Side-chain changes in a minibinder against a Chloroflexota response regulator

The binder covered a hydrophobic patch with acidic edges, formed by two helices and their adjoining loops, on a response regulator transcription factor from unclassified Chloroflexota. All structures and effects on binding were computed rather than measured.

Target sequence, possibly a single domain: MTMLRILVVEDDDAIRELLEFAFREAGHETIGAIDGQHALRLAMANQPDVVVMDLGLPIMSGPEFVMSWRAHLGTPGPPIVVISGRPDVMEVARGLDARAAFAKPFDIEVLVATVSQTQ

Starting 87-residue binder: MEEEERERRRIMIRFMAEIARLVMEARRAGGEGFSREDVRELLDLIESGASKRKVEEILRRLKRKDPEFAERLGEILKKYREELRRR

The two are predicted to dock like this:
């Protein structure tokens, strides 16, 4: 089994809980973040293998978090998978060089499969 | 025994995914009646096999907040219970 450490960045508590449950049932470890600032702190402390991230986060946006984290790392860092209800999700994901992007509402099983195959 | 548990987990994940999609659809429609606490109750219920009593309790409470969501969730949970009984 290839266990991944997944940072799940989602401000909706219900959606975040469902995502974490699904990843854990697939054999992964999860770390939940509620906004971009929280995500940055947790990413630096825990070195996740993959980030699953909502674009429309409060405080610090998803793109702001990714840019700050990459600047800290000095490299592109681990794969980013974007989720969003925003109409520009695919364009923003391309700009971040994201591994994949999912428009809400999405099939959580497809998301889990995509993340599990990243690496 | 090991294969039975693995299959039960697959069933659970599939139905959880249906529920997650339902939650995301409700959020897009502006619904806020499904809280973090509701999700935790639901996950506990799914892991425990969705007993009829617990299903009725959560649906009754949710029906006051969002009757359409509760109806659709009830349909998903009924199918889940039926699929588990085939084991």
């Amino acid at each position: 089994m290839t266990m991944l450490r997944i940072l799940v960045v989602e401000d909706d508590d219900a959606i975040r809980e469902l995502l974490e449950f699904a990843f854990r049932e697939a054999g992964h470890e999860t770390i939940g973040a509620i906004d971009g600032q929280h995500a940055l702190r947790l990413a630096m402390a825990n070195q996740p293998d993959v980030v699953v991230m909502d674009l429309g986060l409060p405080i610090m946006s998803g793109p702001e978090f990714v840019m700050s984290w990459r600047a800290h790392l000095g490299t592109p860092g681990p794969p980013i998978v974007v989720i969003s209800g925003r109409p520009d999700v695919m364009e923003v994901a391309r700009g971040l060089d994201a591994r994949a992007a999912f428009a809400k509402p999405f099939d959580i099983e497809v998301l889990v499969a995509t993340v599990s195959q990243t690496q | 025994m090991e294969e039975e548990e693995r299959e039960r987990r697959r069933i659970m994940i599939r139905f959880m995914a249906e529920i997650a999609r339902l939650v995301m659809e409700a959020r897009r429609a502006g619904g806020e009646g499904f809280s973090r606490e509701d999700v935790r109750e639901l996950l506990d219920l799914i892991e425990s096999g969705a007993s009829k009593r617990k299903v009725e309790e959560i649906l009754r409470r949710l029906k006051r907040k969002d009757p359409e969501f509760a109806e659709r969730l009830g349909e998903i949970l009924k199918k889940y219970r039926e699929e588990l009984r085939r084991r």

The binder's first helix laid M12, M16, A20, V23 and M24 across target I15, L18, F21, A22, P105, F106 and I108. Its second helix ran along target D13 to F21. Below, residues belong to the binder unless assigned to the target.

Trial 1 combined A17Q and V39R and greatly underperformed the starting design in silico. A17 had rested against target E109, and V39 against target A14, E17 and L18. The variant could not be placed reliably, possibly because longer polar side chains did not fit these sites.

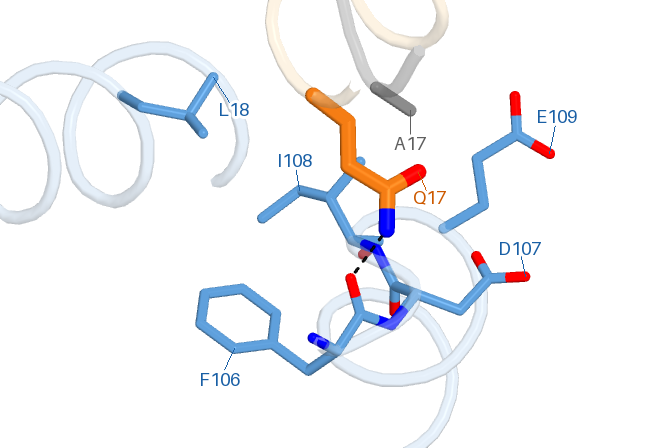
A17Q near target L18 and F106 to E109, with the old side chain gray, the new one orange and target residues blue. Dashes in these pictures mark polar contacts in a single prediction; a bond that most other predictions lack is treated as absent in the text.

Trial 2 paired I13M with R36A, and predicted affinity was higher. In the first helix, position 13 shifted its contact from target E25 to target A22. In the second, A36 still touched target D13 but gave up arginine's salt bridge to target E17 and its proximity to target R16. Relief of that repulsion or the new methionine packing may have helped. This variant became the running best.

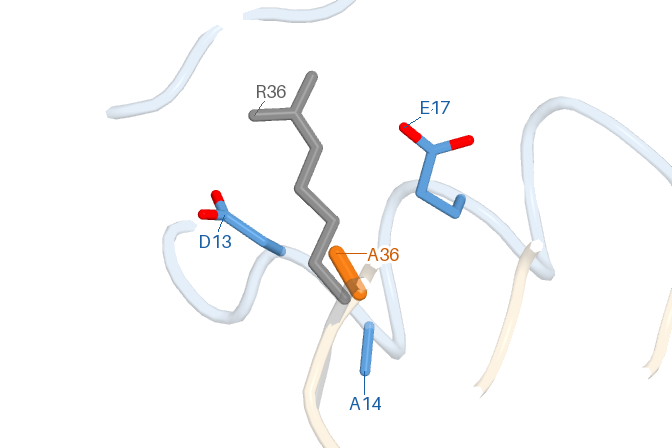
R36A beside target D13, A14 and E17.

In trial 3, R9L and E47D were predicted to destabilize the complex severely. R9 had grazed target E25, while E47 lay against target F21, close to the same glutamate. No dependable pose emerged. The shorter aspartate may have lost the aromatic contact, but its effect was not isolated.

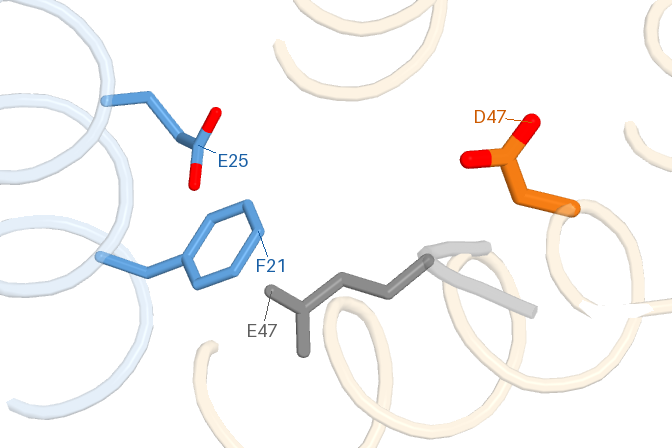
E47D laid onto the earlier design's pose, with target F21 and E25.

Trial 4 introduced M13R and R27E, leaving predicted affinity about the same. E27 exchanged the salt bridge with target D12 for one with target K104 and touched target I15, but approached the acidic target E10 and D12. Meanwhile, R13 and R9 engaged target E25. These gains may have offset the repulsion, and neither change was kept.

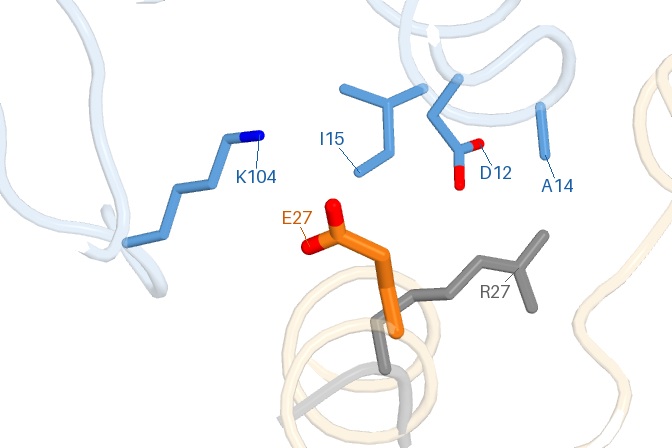
R27E among target D12, A14, I15 and K104.

M16Q and S35Q, in trial 5, were expected to hurt binding considerably. M16 had sat among target F21, A22 and I108. Glutamine hydrogen-bonded to the backbone of target L18 but lost target I108. Loop position 35 only skimmed target A14 in either form, so a polar amide in the hydrophobic patch was the likelier cause.

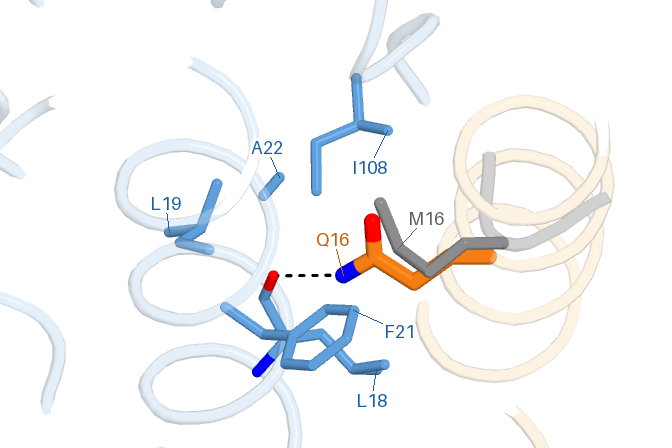
M16Q with target L18, L19, F21, A22 and I108.

With M13L and R27Y in trial 6, predicted affinity was much lower. M13 had contacted target A22, and R27 had formed a salt bridge with target D12. Tyrosine could not supply that charge pairing, a plausible cost, although the variant's placement was too uncertain to confirm it.

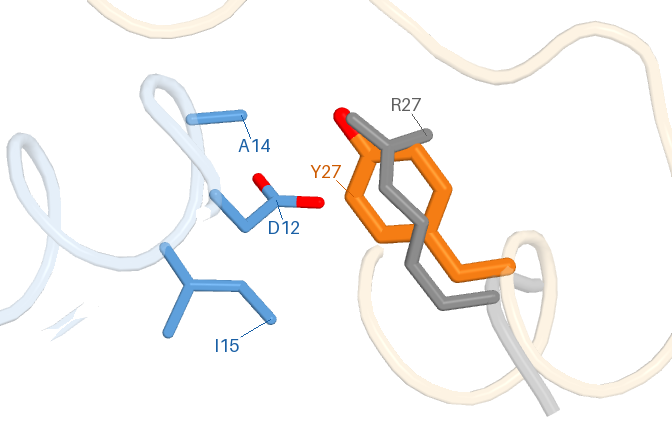
R27Y beside target D12, A14 and I15.

Trial 7, carrying R27L and V39E, underperformed by a wide margin in silico and yielded no credible binding arrangement. Leucine removed the charge facing target D12, while glutamate put an acid where valine had met target A14 and L18. Either mismatch could have been responsible.

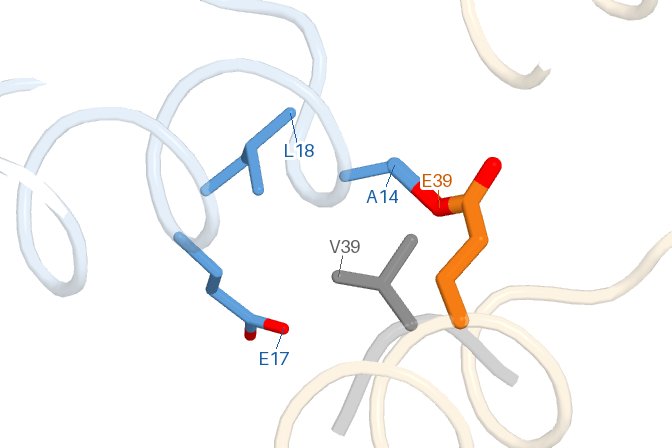
V39E beside target A14, E17 and L18.

Trial 8 tested R9H with R21M and roughly matched the running best in silico. H9 hydrogen-bonded to target E25, including its backbone, and position 21 moved from target P105 to target F106 and D107. These new first-helix contacts brought no evident advantage, and the changes were dropped.

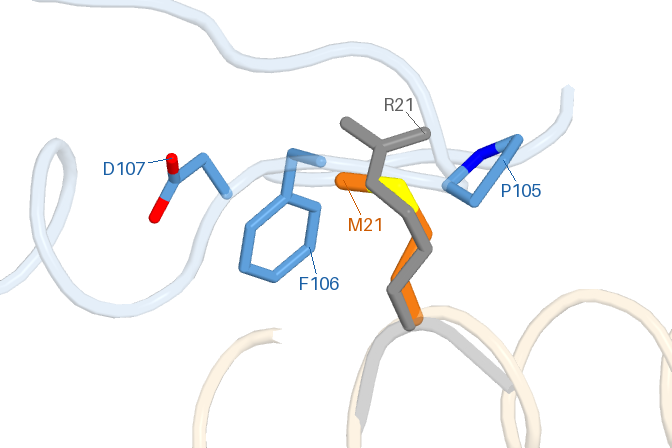
R21M alongside target P105, F106 and D107.

In trial 9, M12R and R28Y lowered predicted affinity. R12 gained a salt bridge to target E25, but Y28 lost arginine's hydrogen bond to the backbone of target K104 and only brushed target G85. R21 and M24 also lost contacts with target P105 and K104, respectively, suggesting a looser fit along that loop.

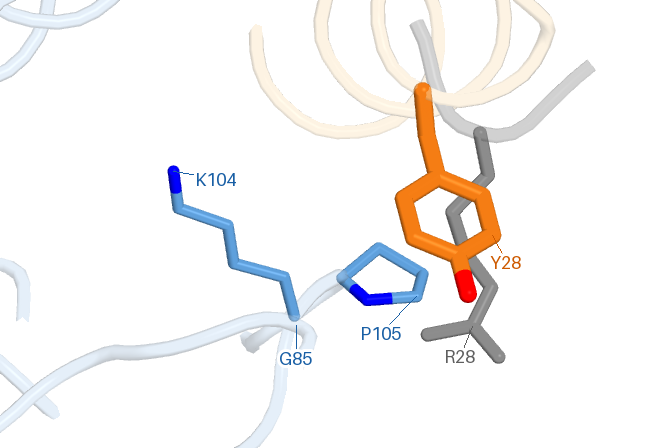
R28Y near target G85, K104 and P105.

Trial 10 joined M24K to P67F and was predicted to destabilize the complex strongly. M24 had nestled among target I15, K104, P105 and F106, whereas P67, in the fourth helix, made no lasting contact. No reliable pose remained, probably because lysine brought a charge into a largely nonpolar site beside another lysine.

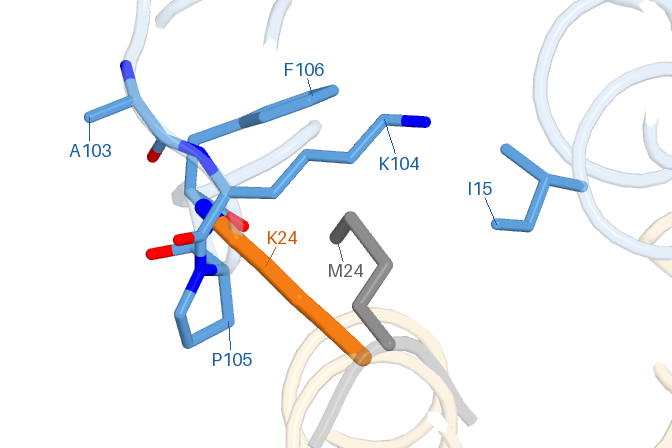
M24K laid onto the earlier design's pose, with target I15 and A103 to F106.

R14K and A17Y underperformed in silico in trial 11. K14 lost a marginal contact with target E109, while Y17 reached both target I108 and E109. However, M13 left target A22, R21 left target P105 and M24 left target K104. The bulky ring may have displaced the first helix.

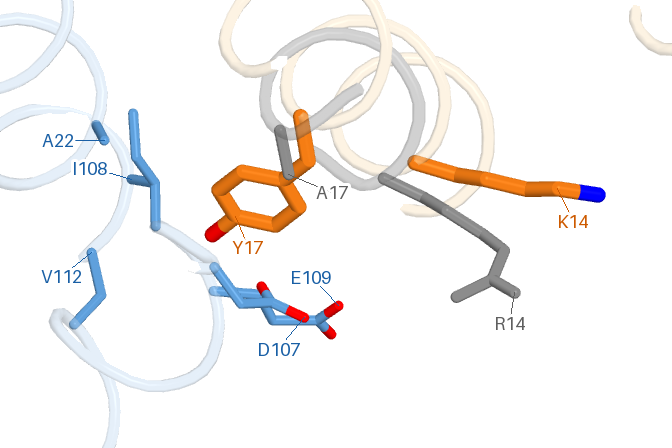
A17Y and R14K with target A22, D107, I108, E109 and V112.

Trial 12 combined M1S and M16L, which were predicted to stabilize the complex. L16 retained target F21 and A22, though not target I108. R9 gained a salt bridge to target E25, and R27 reached target A14. Because position 1 made no persistent contact, a better fit of the branched, hydrophobic leucine was the likelier explanation. Both changes entered the running best.

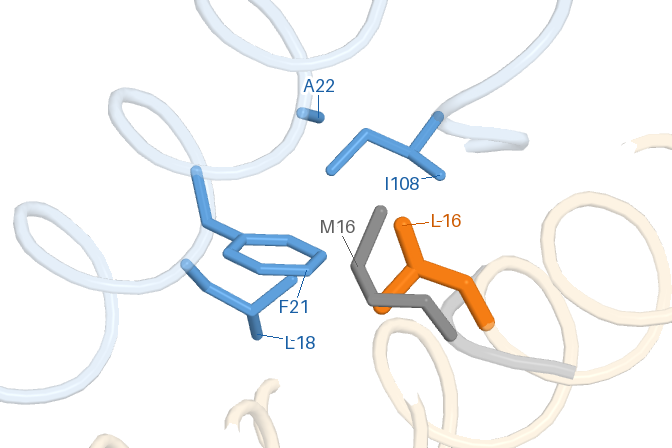
M16L among target L18, F21, A22 and I108.

In trial 13, R9D and R27K sharply lowered predicted affinity. D9 turned the salt bridge with target E25 into a meeting of like charges. K27 still paired with target D12 but lost arginine's contacts with target D13, A14 and I15. Since an earlier variant had tolerated even glutamate at position 27, repulsion at position 9 may have mattered more.

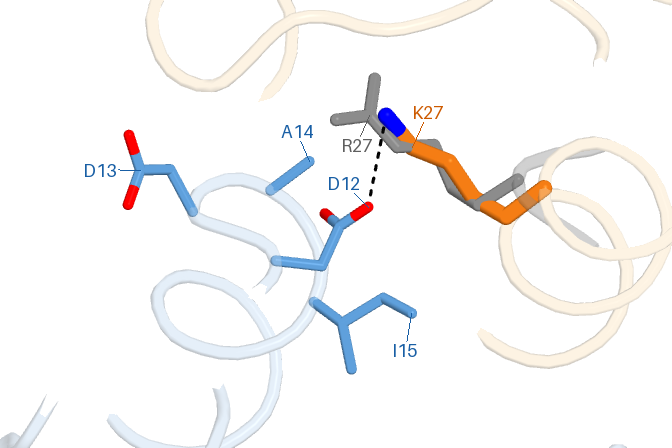
R27K beside target D12, D13, A14 and I15.

Trial 14 introduced L16K and A17V, a pair expected to hurt binding greatly. K16 abandoned target F21 and A22 for a salt bridge with target E25, which lost its contacts with R9 and M12. V17 only skirted target D107 to E109. The new ion pair apparently could not replace the central hydrophobic packing.

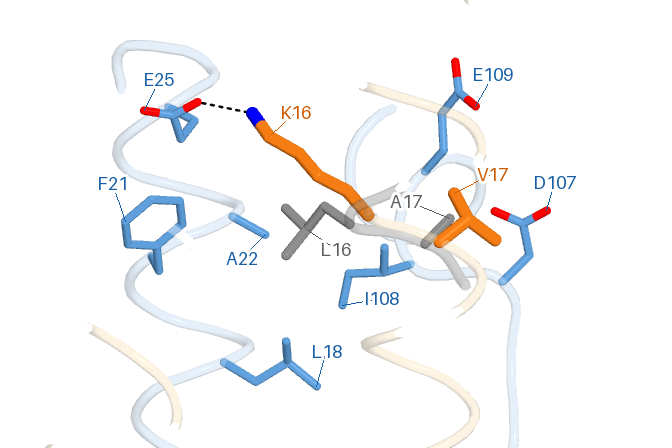
L16K and A17V with target L18, F21, A22, E25 and D107 to E109.

E32R and L43A left predicted affinity essentially unchanged in trial 15. Loop position 32 had no consistent partner before or after. In the second helix, A43 kept target F21 but lost target L18, suggesting that leucine's bulk was dispensable there. The running best was retained.

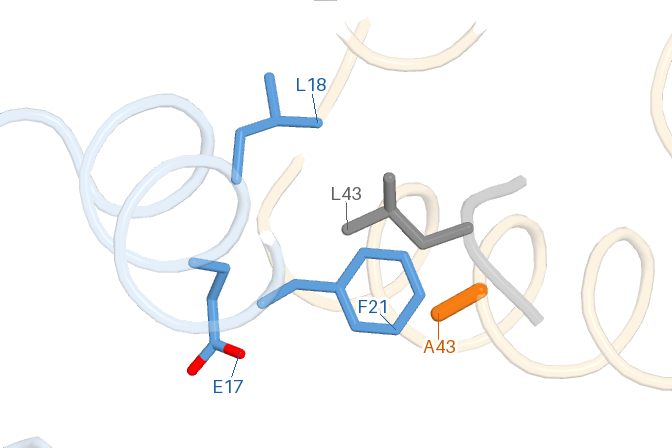
L43A facing target E17, L18 and F21.

Trial 16 paired R28A with S48N and outperformed the running best in silico, replacing it. R28 had lightly touched target G85, K104 and P105, whereas A28 made no sustained contact, nor did either residue at position 48. M13 gained target E25, and R27 lost target A14. These small shifts did not clearly explain the improvement.

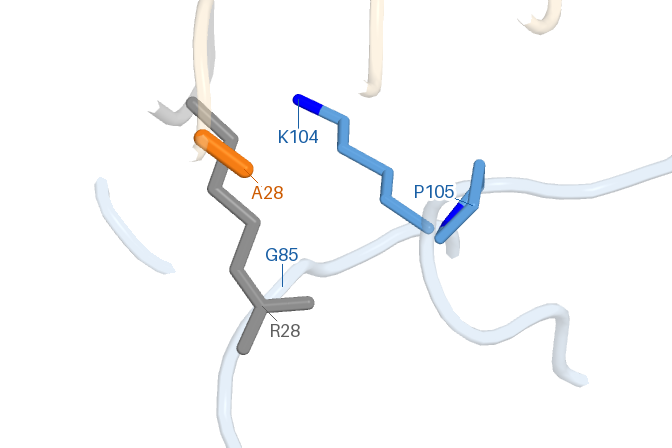
R28A near target G85, K104 and P105.

In trial 17, R14A and F34I were expected to hurt binding. Position 14 stayed at the fringe of target E109, but loop residue I34 kept little of phenylalanine's contact with target A14. M12 also lost target F21, and M24 lost target K104, despite gains elsewhere. The aromatic ring may have helped seat the binder.

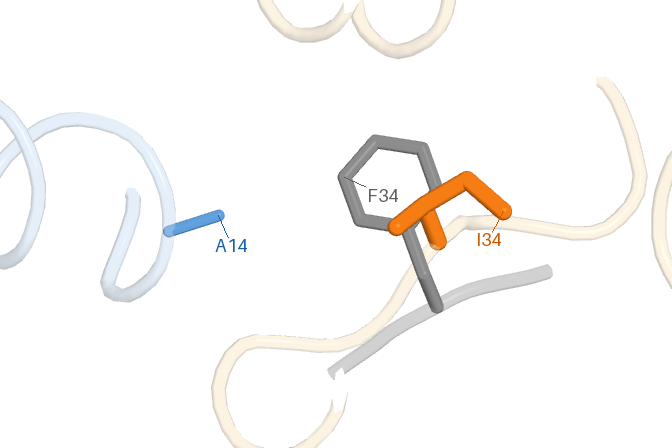
F34I next to target A14.

Trial 18 combined M24K with R27A, and predicted affinity was far lower. The changes removed both the methionine lodged between target I15 and the target's K104 to F106 loop and the salt bridge to target D12. The binder had no well-defined placement, consistent with the earlier lysine variant at position 24.

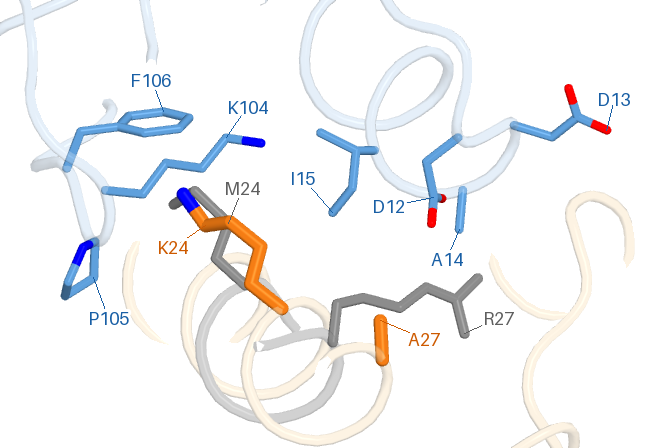
M24K and R27A with target D12 to I15 and K104 to F106.

L16Y and F34M, in trial 19, were predicted to destabilize the complex. Y16 touched target L18, F21, A22 and I108 and hydrogen-bonded to the backbone of target L18, but L43 lost that residue and M34 scarcely reached target A14. Crowding at position 16 or loss of the loop's ring could have outweighed the added contacts.

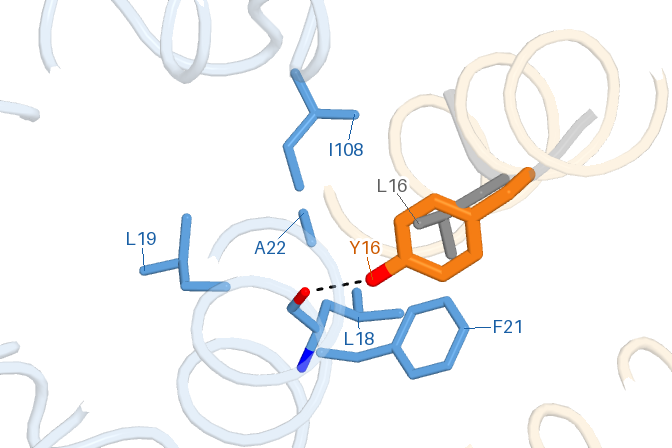
L16Y among target L18, L19, F21, A22 and I108.

The overall best design came from trial 16 and carried M1S, I13M, M16L, R28A, R36A and S48N. It far outperformed the start in silico, with a confidently predicted interface.

Final sequence: SEEEERERRRIMMRFLAEIARLVMEARAAGGEGFSAEDVRELLDLIENGASKRKVEEILRRLKRKDPEFAERLGEILKKYREELRRR

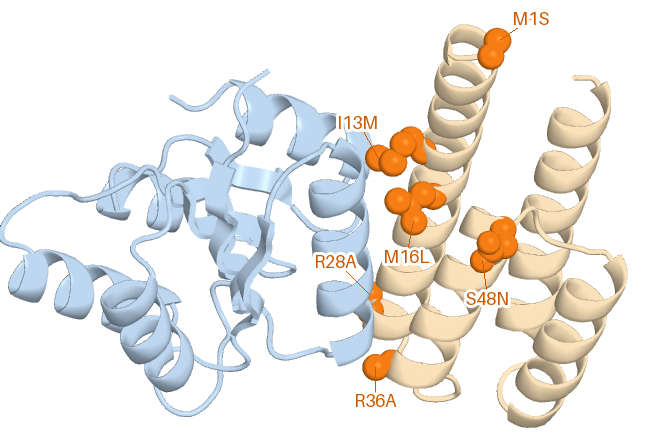
The final complex, with the target pale blue, the binder pale orange and side chains that differ from the start as orange spheres.

Because changes came in pairs, preferences at single positions remained inferences. The predictions favored a hydrophobic center: leucine at 16 against target F21 and A22, flanked by methionines at 12 and 13, methionine at 24 between target I15 and F106, and valine at 39 against target A14 and L18. They also favored phenylalanine at 34, alanine at 17, 28 and 36, and retention of E47 beside target F21. At the acidic edges, arginines at 9 and 27 suited target E25 and D12, although some replacements were tolerated. The predictions disfavored polar or charged side chains at 16, charges at 24 and 39, larger residues at 17 and an acid at 9.